Shaping a nanobody against an anti-sigma factor

An arginine sits on a strand of our target, an anti-sigma factor from Acidimicrobiales, offering a positive charge and a flat, forked tip that can donate hydrogen bonds. Nearby lie lysines and a loop bearing threonine and histidine.

Here is the target: MRRLLTIIACGSLLAGCGATPQSNSGSADASFPSVVAATASRQDDGWKIDVTISSPYDSPERYADAWRVLAPDGTELAVRILTHDHANEQPFTRSKSGIEIPADVAMVTIEGRDLINGWGGDTLEVELER

And here is our starting nanobody: QVQLVESGGGLVQAGGSLRLSCAASGFAPSPNSRAWYRQAPGKEREWVAAIVEGHVGYKYADSVKGRFTISRDNAKNTVYLQMNSLKPEDTAVYYCYVSMFDEYWGQGTQVTVSA

Computed backbone of the complex, before any changes:
């Protein structure tokens, strides 16, 4: 099945502009969450990271279903699971504690995941203040 | 204080059944979702099933579809996992999980399926 790009003219009101169907291959306009804010704090048992996600496309069938913490070399240090849509809570903040981050890592990248499309979307780099 | 308590684990022969329970207490408001995870010895923790309030319905990992059924009793704030046709590879510690601002894990209940 091919990507459909269509159409002109939609001005819409409803039914969506571009009323004819539009498929895409995954990009900033695909359904991926955006990481819009993050705070990292050191605690006795590791790091706590609070992450704010914007996923305005969320619905019960399709939503941001995780975010992760990546070391600069791409190592996945932690994953925070999101078990349902947040269609009525956008943007939303969720926390993970007890994250083990190697002492030689000064910065991490936060990346969201969409239930269907996987990891992607706008990321955020967070400097770790030790 | 919030609490998740799993129960119902045990030893069972292959082909048998168990029903796990996850009771939630101290949450305000009550969680609108609950998930089951499991961790076999030497393996990563893996997702098994989830229930989300509303019409999203129930979700299952492929390895358990058709054998496991998740359900809820809202009056008791309890979610159940009915496990039928159990196989030795279902042997694991089963954890209840709630995702709110913070994440919450239960302590786990051991399920052992002997050949």
């Amino acid at each position: 099945m091919r990507r459909l790009l269509t159409i002109i003219a939609c001005g819409s009101l409803l039914a969506g502009c571009g009323a004819t169907p539009q498929s895409n291959s995954g990009s900033a306009d695909a359904s991926f969450p955006s990481v819009v804010a993050a705070t990292a704090s050191r605690q006795d048992d590791g790091w706590k990271i609070d992450v704010t996600i914007s996923s305005p496309y969320d619905s019960p069938e399709r939503y941001a279903d995780a975010w992760r913490v990546l070391a600069p070399d791409g190592t996945e240090l932690a994953v925070r699971i999101l078990t349902h849509d947040h269609a009525n809570e956008q943007p939303f903040t969720r926390s993970k504690s007890g994250i083990e981050i190697p002492a030689d890592v000064a910065m991490v990248t936060i990346e969201g995941r969409d239930l269907i499309n996987g990891w992607g979307g706008d990321t955020l780099e967070v400097e770790l203040e030790r | 204080q919030v609490q998740l308590v799993e129960s119902g684990g045990g030893l069972v022969q292959a082909g048998g059944s168990l029903r796990l329970s996850c009771a939630a207490s101290g949450f305000a408001p009550s969680p609108n979702s609950r998930a089951w995870y499991r961790q076999a010895p030497g393996k990563e923790r893996e997702w098994v099933a989830a229930i989300v309030e509303g019409h999203v319905g129930y979700k299952y990992a492929d390895s358990v579809k058709g054998r496991f059924t998740i359900s809820r009793d809202n009056a008791k704030n309890t979610v159940y996992l009915q496990m039928n046709s159990l196989k030795p590879e279902d042997t694991a510690v089963y954890y209840c999980y709630v995702s709110m601002f913070d994440e919450y894990w239960g302590q786990g209940t051991q399920v052992t399926v002997s050949a």

All the structures and effects that follow are computed from models of the interface, not measured. Numbering runs sequentially along each chain, without an antibody scheme.

That arginine is the target's Arg80. The binder's CDR3 lies against it and the neighbouring strand, while CDR1 and CDR2 meet the target's Thr83 and His84. Each step makes a swap in the incumbent, the best binder so far.

We begin in CDR3 with Phe101Gly, a large predicted loss. The phenylalanine rests against the target's Thr93 and Ser95, and its backbone hydrogen-bonds to Arg80 and Ser95. The glycine variant has no reliable pose. Glycine keeps the backbone groups, so the likely trouble is lost packing and added flexibility.

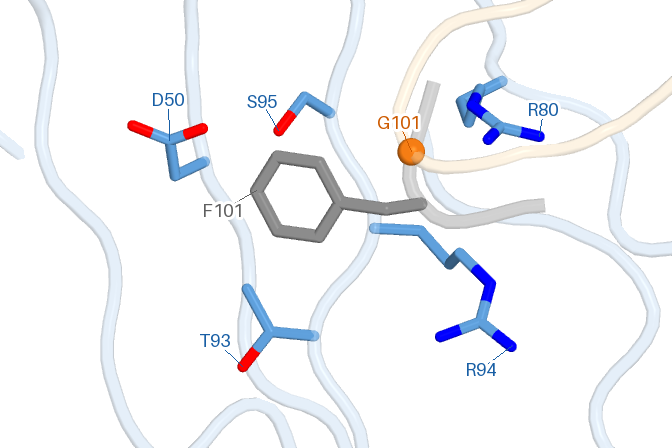
Phe101Gly, with the old side chain in gray, the new residue in orange, and target residues including Arg80, Thr93 and Ser95 in blue. Only one of the repeated predictions is pictured each time, with dashes for its possible hydrogen bonds; the text follows the consensus of the predictions, so the two can differ.

With Ser99Thr, also in CDR3, the modelled interface deteriorates sharply. Serine hydrogen-bonds to the target's Arg80 and the backbone of Ile81, and touches Thr83. Threonine retains a hydroxyl, yet the binder's placement becomes uncertain. Perhaps there is no room for a branch so near the backbone.

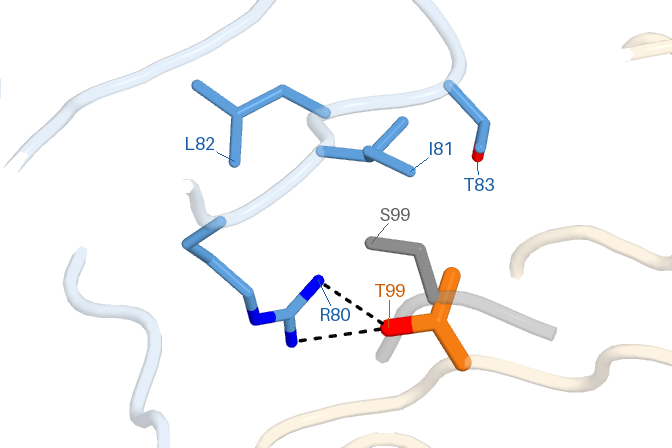
Ser99Thr beside the target's Arg80, Ile81, Leu82 and Thr83.

Ser99Tyr is expected to reduce affinity greatly. No dependable pose emerges, but a bulky ring would plausibly crowd this spot and carry the hydroxyl far beyond serine's partners.

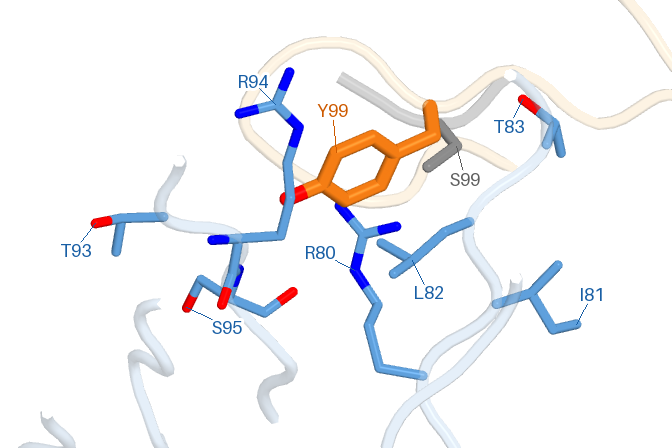
Ser99Tyr, overlaid on the earlier pose, near the target's Arg80, Thr83 and Arg94.

Next, Tyr97Asp brings a heavy predicted loss. This CDR3 tyrosine lies against the target's Ile81 and Thr83 and hydrogen-bonds to the Ile81 backbone. The variant cannot be placed with confidence; aspartate is probably too short to do either job.

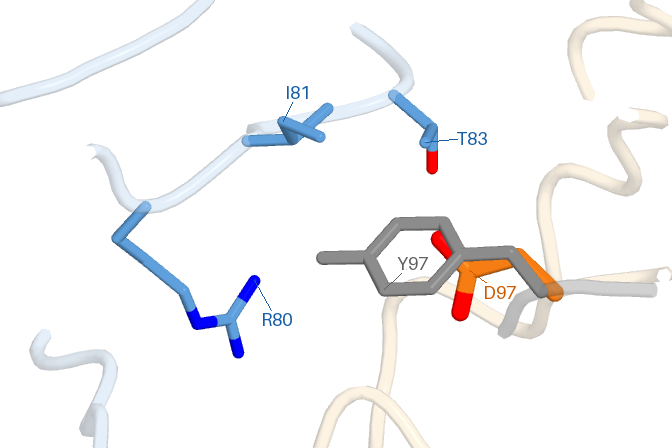
Tyr97Asp, overlaid on the earlier pose, with the target's Arg80, Ile81 and Thr83.

In CDR2, Val52Thr leaves predicted affinity about the same. Both side chains touch the target's His84, and their similar shapes may be what counts. The starting design remains the incumbent.

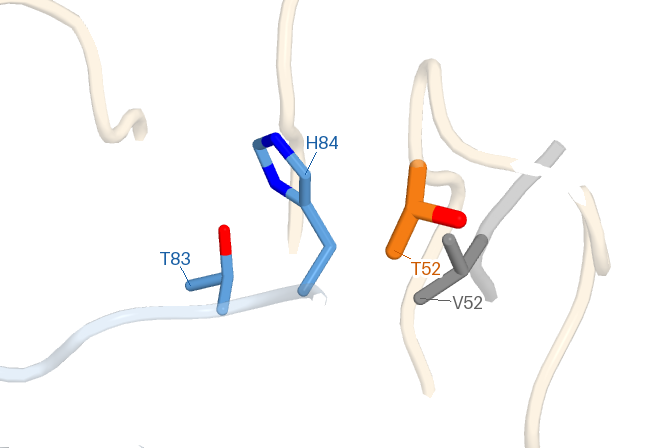
Val52Thr beside the target's Thr83 and His84.

Now Ser99Asp, and the modelled interface improves. Serine's hydrogen bond to the target's Arg80 becomes a salt bridge. Aspartate gives up the bond to the Ile81 backbone, but bonds to both the side chain and backbone of Thr83 and touches Leu82. A compact carboxylate seems well suited to this cluster of donors.

Elsewhere, the binder's Tyr97 gains a hydrogen bond to Arg80, and its Trp105 and Asn32 meet the target's Ile81 and His84, respectively. Its Ser33 loses a bond to Thr83, and its Val52 leaves His84. We carry Asp99 forward.

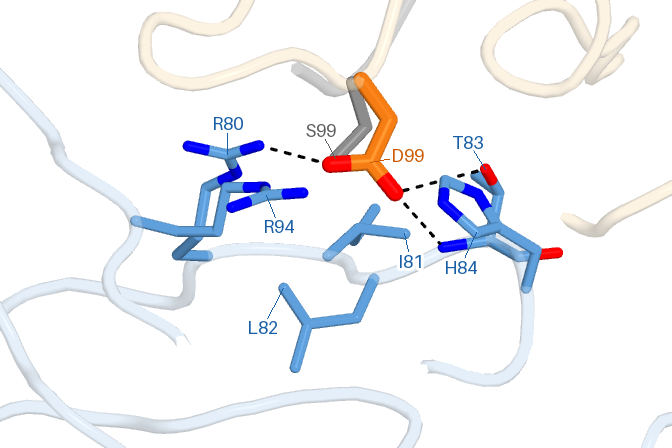
Ser99Asp among the target's Arg80, Ile81, Leu82 and Thr83.

Tyr97Gln is expected to reduce affinity substantially. Tyrosine's hydrogen bonds to the target's Arg80 and Ile81 disappear along with its packing, and glutamine only grazes Thr83. Taken with the aspartate tried here, this suggests that polarity cannot replace the ring's reach and surface.

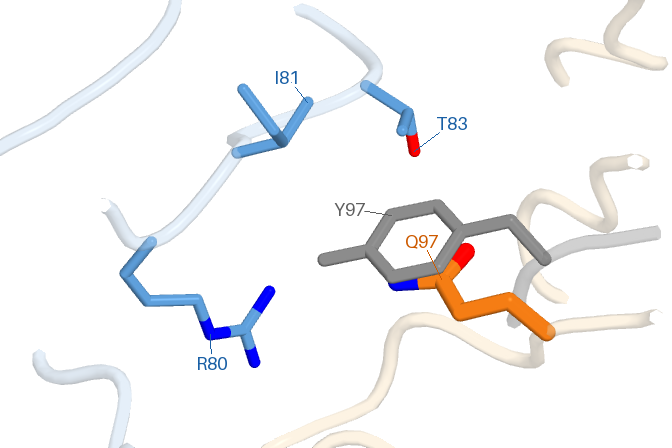
Tyr97Gln with the target's Arg80, Ile81 and Thr83.

Lys59Arg, in CDR2, makes no appreciable difference to the prediction. The incumbent's lysine just brushes the target's Pro60. Arginine hydrogen-bonds to the target's Tyr63, while the binder's Asn32 slips off His84. An added bond need not mean a better interface, and lysine stays.

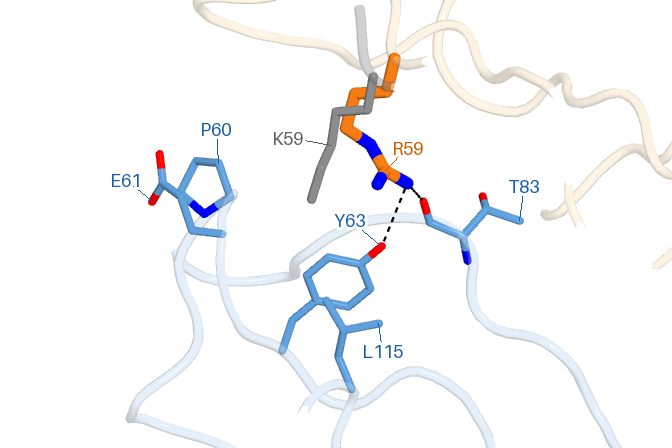
Lys59Arg near the target's Pro60, Glu61 and Tyr63.

Back in CDR3, Glu103Asp gives a predicted gain. Glutamate forms salt bridges with the target's Arg80 and Lys96; aspartate keeps the Lys96 bridge and still leans on Arg80. The binder's Asp102 picks up a hydrogen bond to the target's Ser95, though other contacts lapse, including Asp99's with Leu82. The shorter acid may let the loop settle better, but the contacts alone do not explain the gain. Asp103 joins the incumbent.

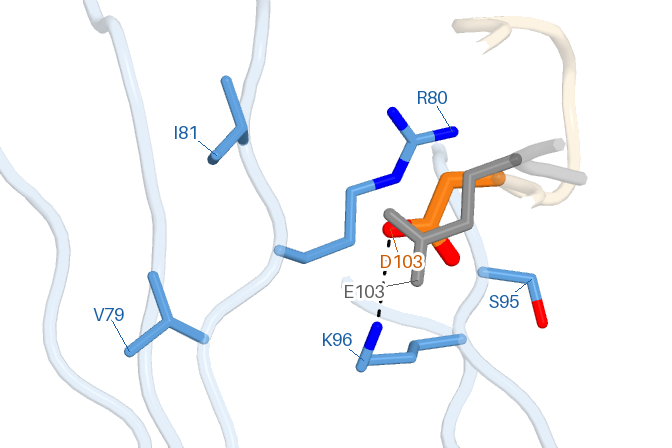
Glu103Asp with the target's Arg80, Ser95 and Lys96.

Next door, Asp102Arg makes the modelled interface deteriorate severely. Aspartate hydrogen-bonds to the target's Ser95 and, through its backbone, to Arg80. With arginine there is no trustworthy pose. A long, positive side chain is presumably unwelcome near the target's Lys48 and Lys96.

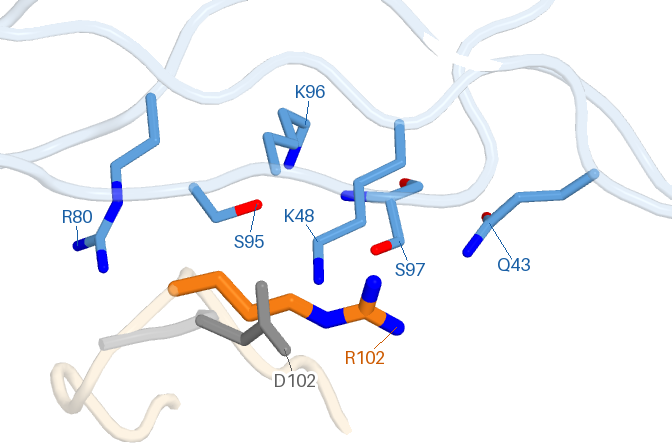
Asp102Arg, overlaid on the earlier pose, near the target's Lys48, Arg80, Ser95 and Lys96.

Asp99Glu comes out as a predicted loss. Glutamate preserves the salt bridge to the target's Arg80 and the hydrogen bonds to Thr83, and even adds packing against Arg80 and Leu82. The contacts offer no clear cause; fitting a longer chain to the same partners may cost strain or freedom of motion.

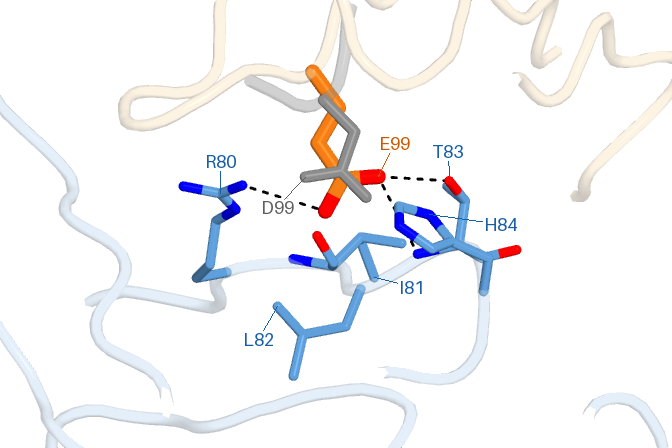
Asp99Glu beside the target's Arg80, Leu82 and Thr83.

For Asp99Thr, the predicted loss is large. The charge that pairs with the target's Arg80 is gone, and the pose is unresolved. Since threonine also fares badly against neutral serine, its branched shape is probably part of the problem.

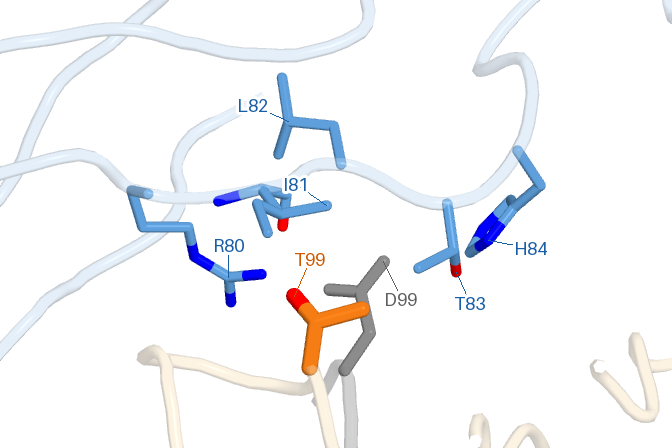
Asp99Thr, overlaid on the earlier pose, with the target's Arg80 through His84.

Over in CDR1, Ser33Val is expected to reduce affinity. In the current incumbent, serine hydrogen-bonds to the target's Thr83 and His84, whereas valine merely rests against Thr83. Despite some new contacts elsewhere, the binder's Tyr97 loses its packing and its Asp99 loses the bond to the Thr83 backbone. This target loop appears to prefer a polar partner.

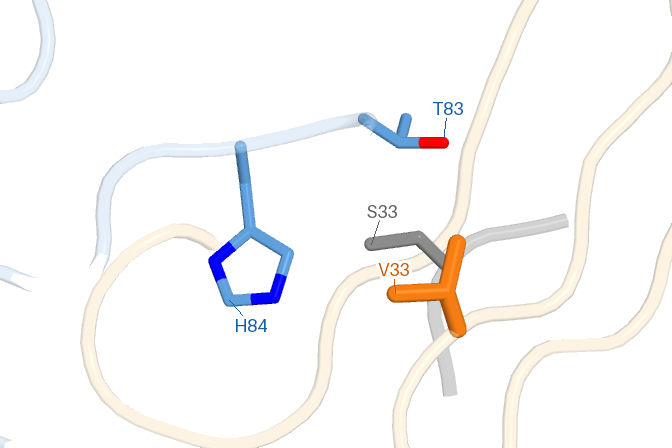
Ser33Val beside the target's Thr83 and His84.

Ser33Asp is expected to enhance affinity. Aspartate keeps the hydrogen bonds to the target's Thr83 and His84 and now nestles against both, which suggests a snugger polar fit. Farther off, the binder's Asp102 gains packing with the target's Ser95 and a hydrogen bond to Ser97. We keep Asp33.

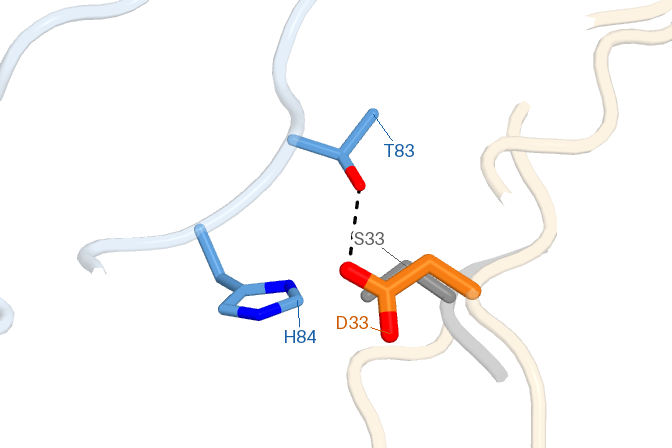
Ser33Asp with the target's Thr83 and His84.

With Asp33Lys, the modelled interface deteriorates drastically. Aspartate's close fit to the target's Thr83 and His84 gives way to an uncertain pose. Lysine is longer, oppositely charged and unable to accept hydrogen bonds at its charged tip, and any of these could matter.

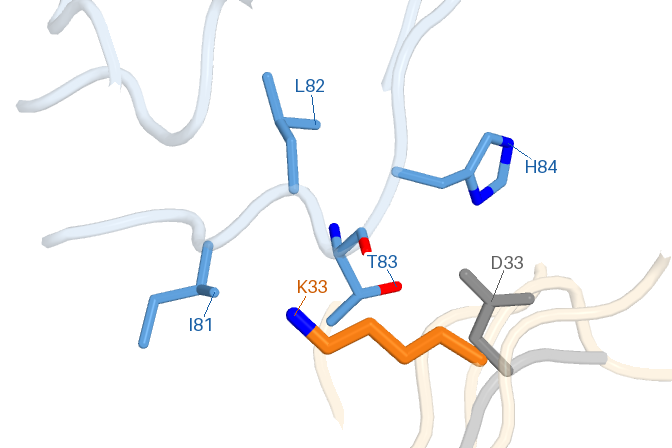
Asp33Lys, overlaid on the earlier pose, near the target's Ile81 through His84.

In CDR3, Asp103Tyr produces a steep predicted loss. The swap removes the acid that pairs with the target's Lys96 and lies against Arg80, and no convincing pose remains. Lost charge and added bulk are both plausible causes.

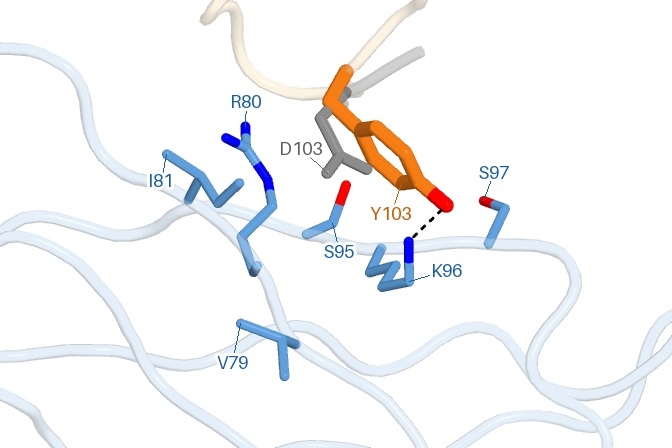
Asp103Tyr among the target's Val79, Arg80 and Lys96.

Asp33Asn is expected to reduce affinity. Asparagine still hydrogen-bonds to the target's His84, but loses the bond to Thr83 and the packing against both. Because the two side chains are nearly the same size, the carboxylate itself seems to matter, and aspartate stays.

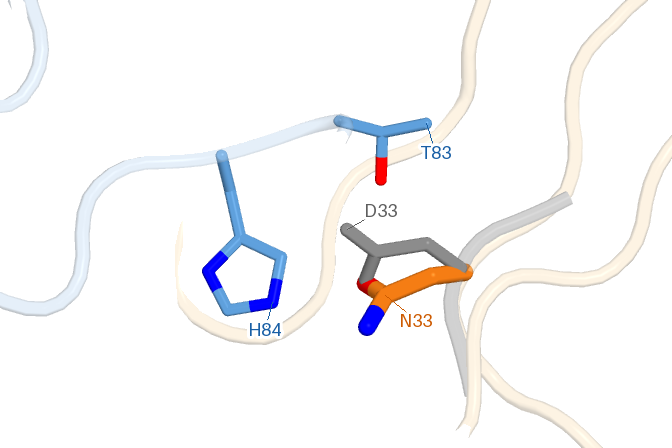
Asp33Asn beside the target's Thr83 and His84.

The best design overall is therefore Ser33Asp/Ser99Asp/Glu103Asp, a large predicted gain over the start, with a confidently modelled interface.

Here is its sequence: QVQLVESGGGLVQAGGSLRLSCAASGFAPSPNDRAWYRQAPGKEREWVAAIVEGHVGYKYADSVKGRFTISRDNAKNTVYLQMNSLKPEDTAVYYCYVDMFDDYWGQGTQVTVSA

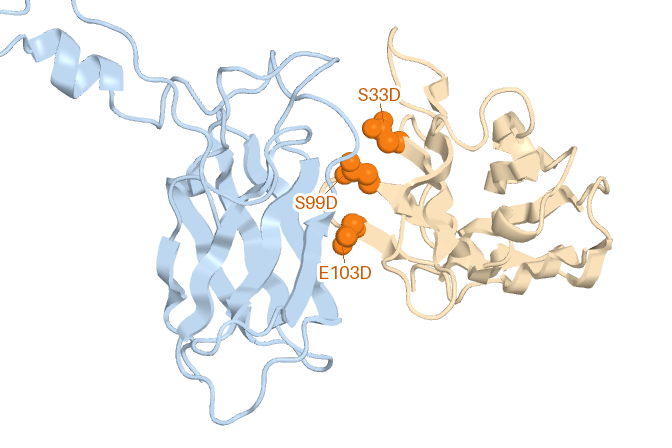
The whole final complex, with the target in pale blue, the binder in pale orange and the side chains of Ser33Asp/Ser99Asp/Glu103Asp as orange spheres.

So what does this target want? The predictions favor short acids in particular places on the binder. Aspartate at 99 spans the target's Arg80 and Thr83, aspartate at 103 pairs with its Lys96, and aspartate at 33 engages its Thr83 and His84. At both 99 and 103, aspartate is preferred to glutamate, even though the longer acid touches more. The binder's Asp102, facing the target's Ser95 and Ser97, is worth keeping too.

Alongside these acids, the predictions favor retaining the binder's aromatic rings: Tyr97 against the target's Ile81 and Thr83, and Phe101 along the strand bearing Thr93 and Ser95. Conservative swaps at binder positions 52 and 59 change little. What to avoid, on this computed evidence, is positive charge at 33 or 102, valine or a neutral amide at 33, threonine's branch or a bulky ring at 99, tyrosine in place of the acid at 103, and stripping the ring from 97 or 101.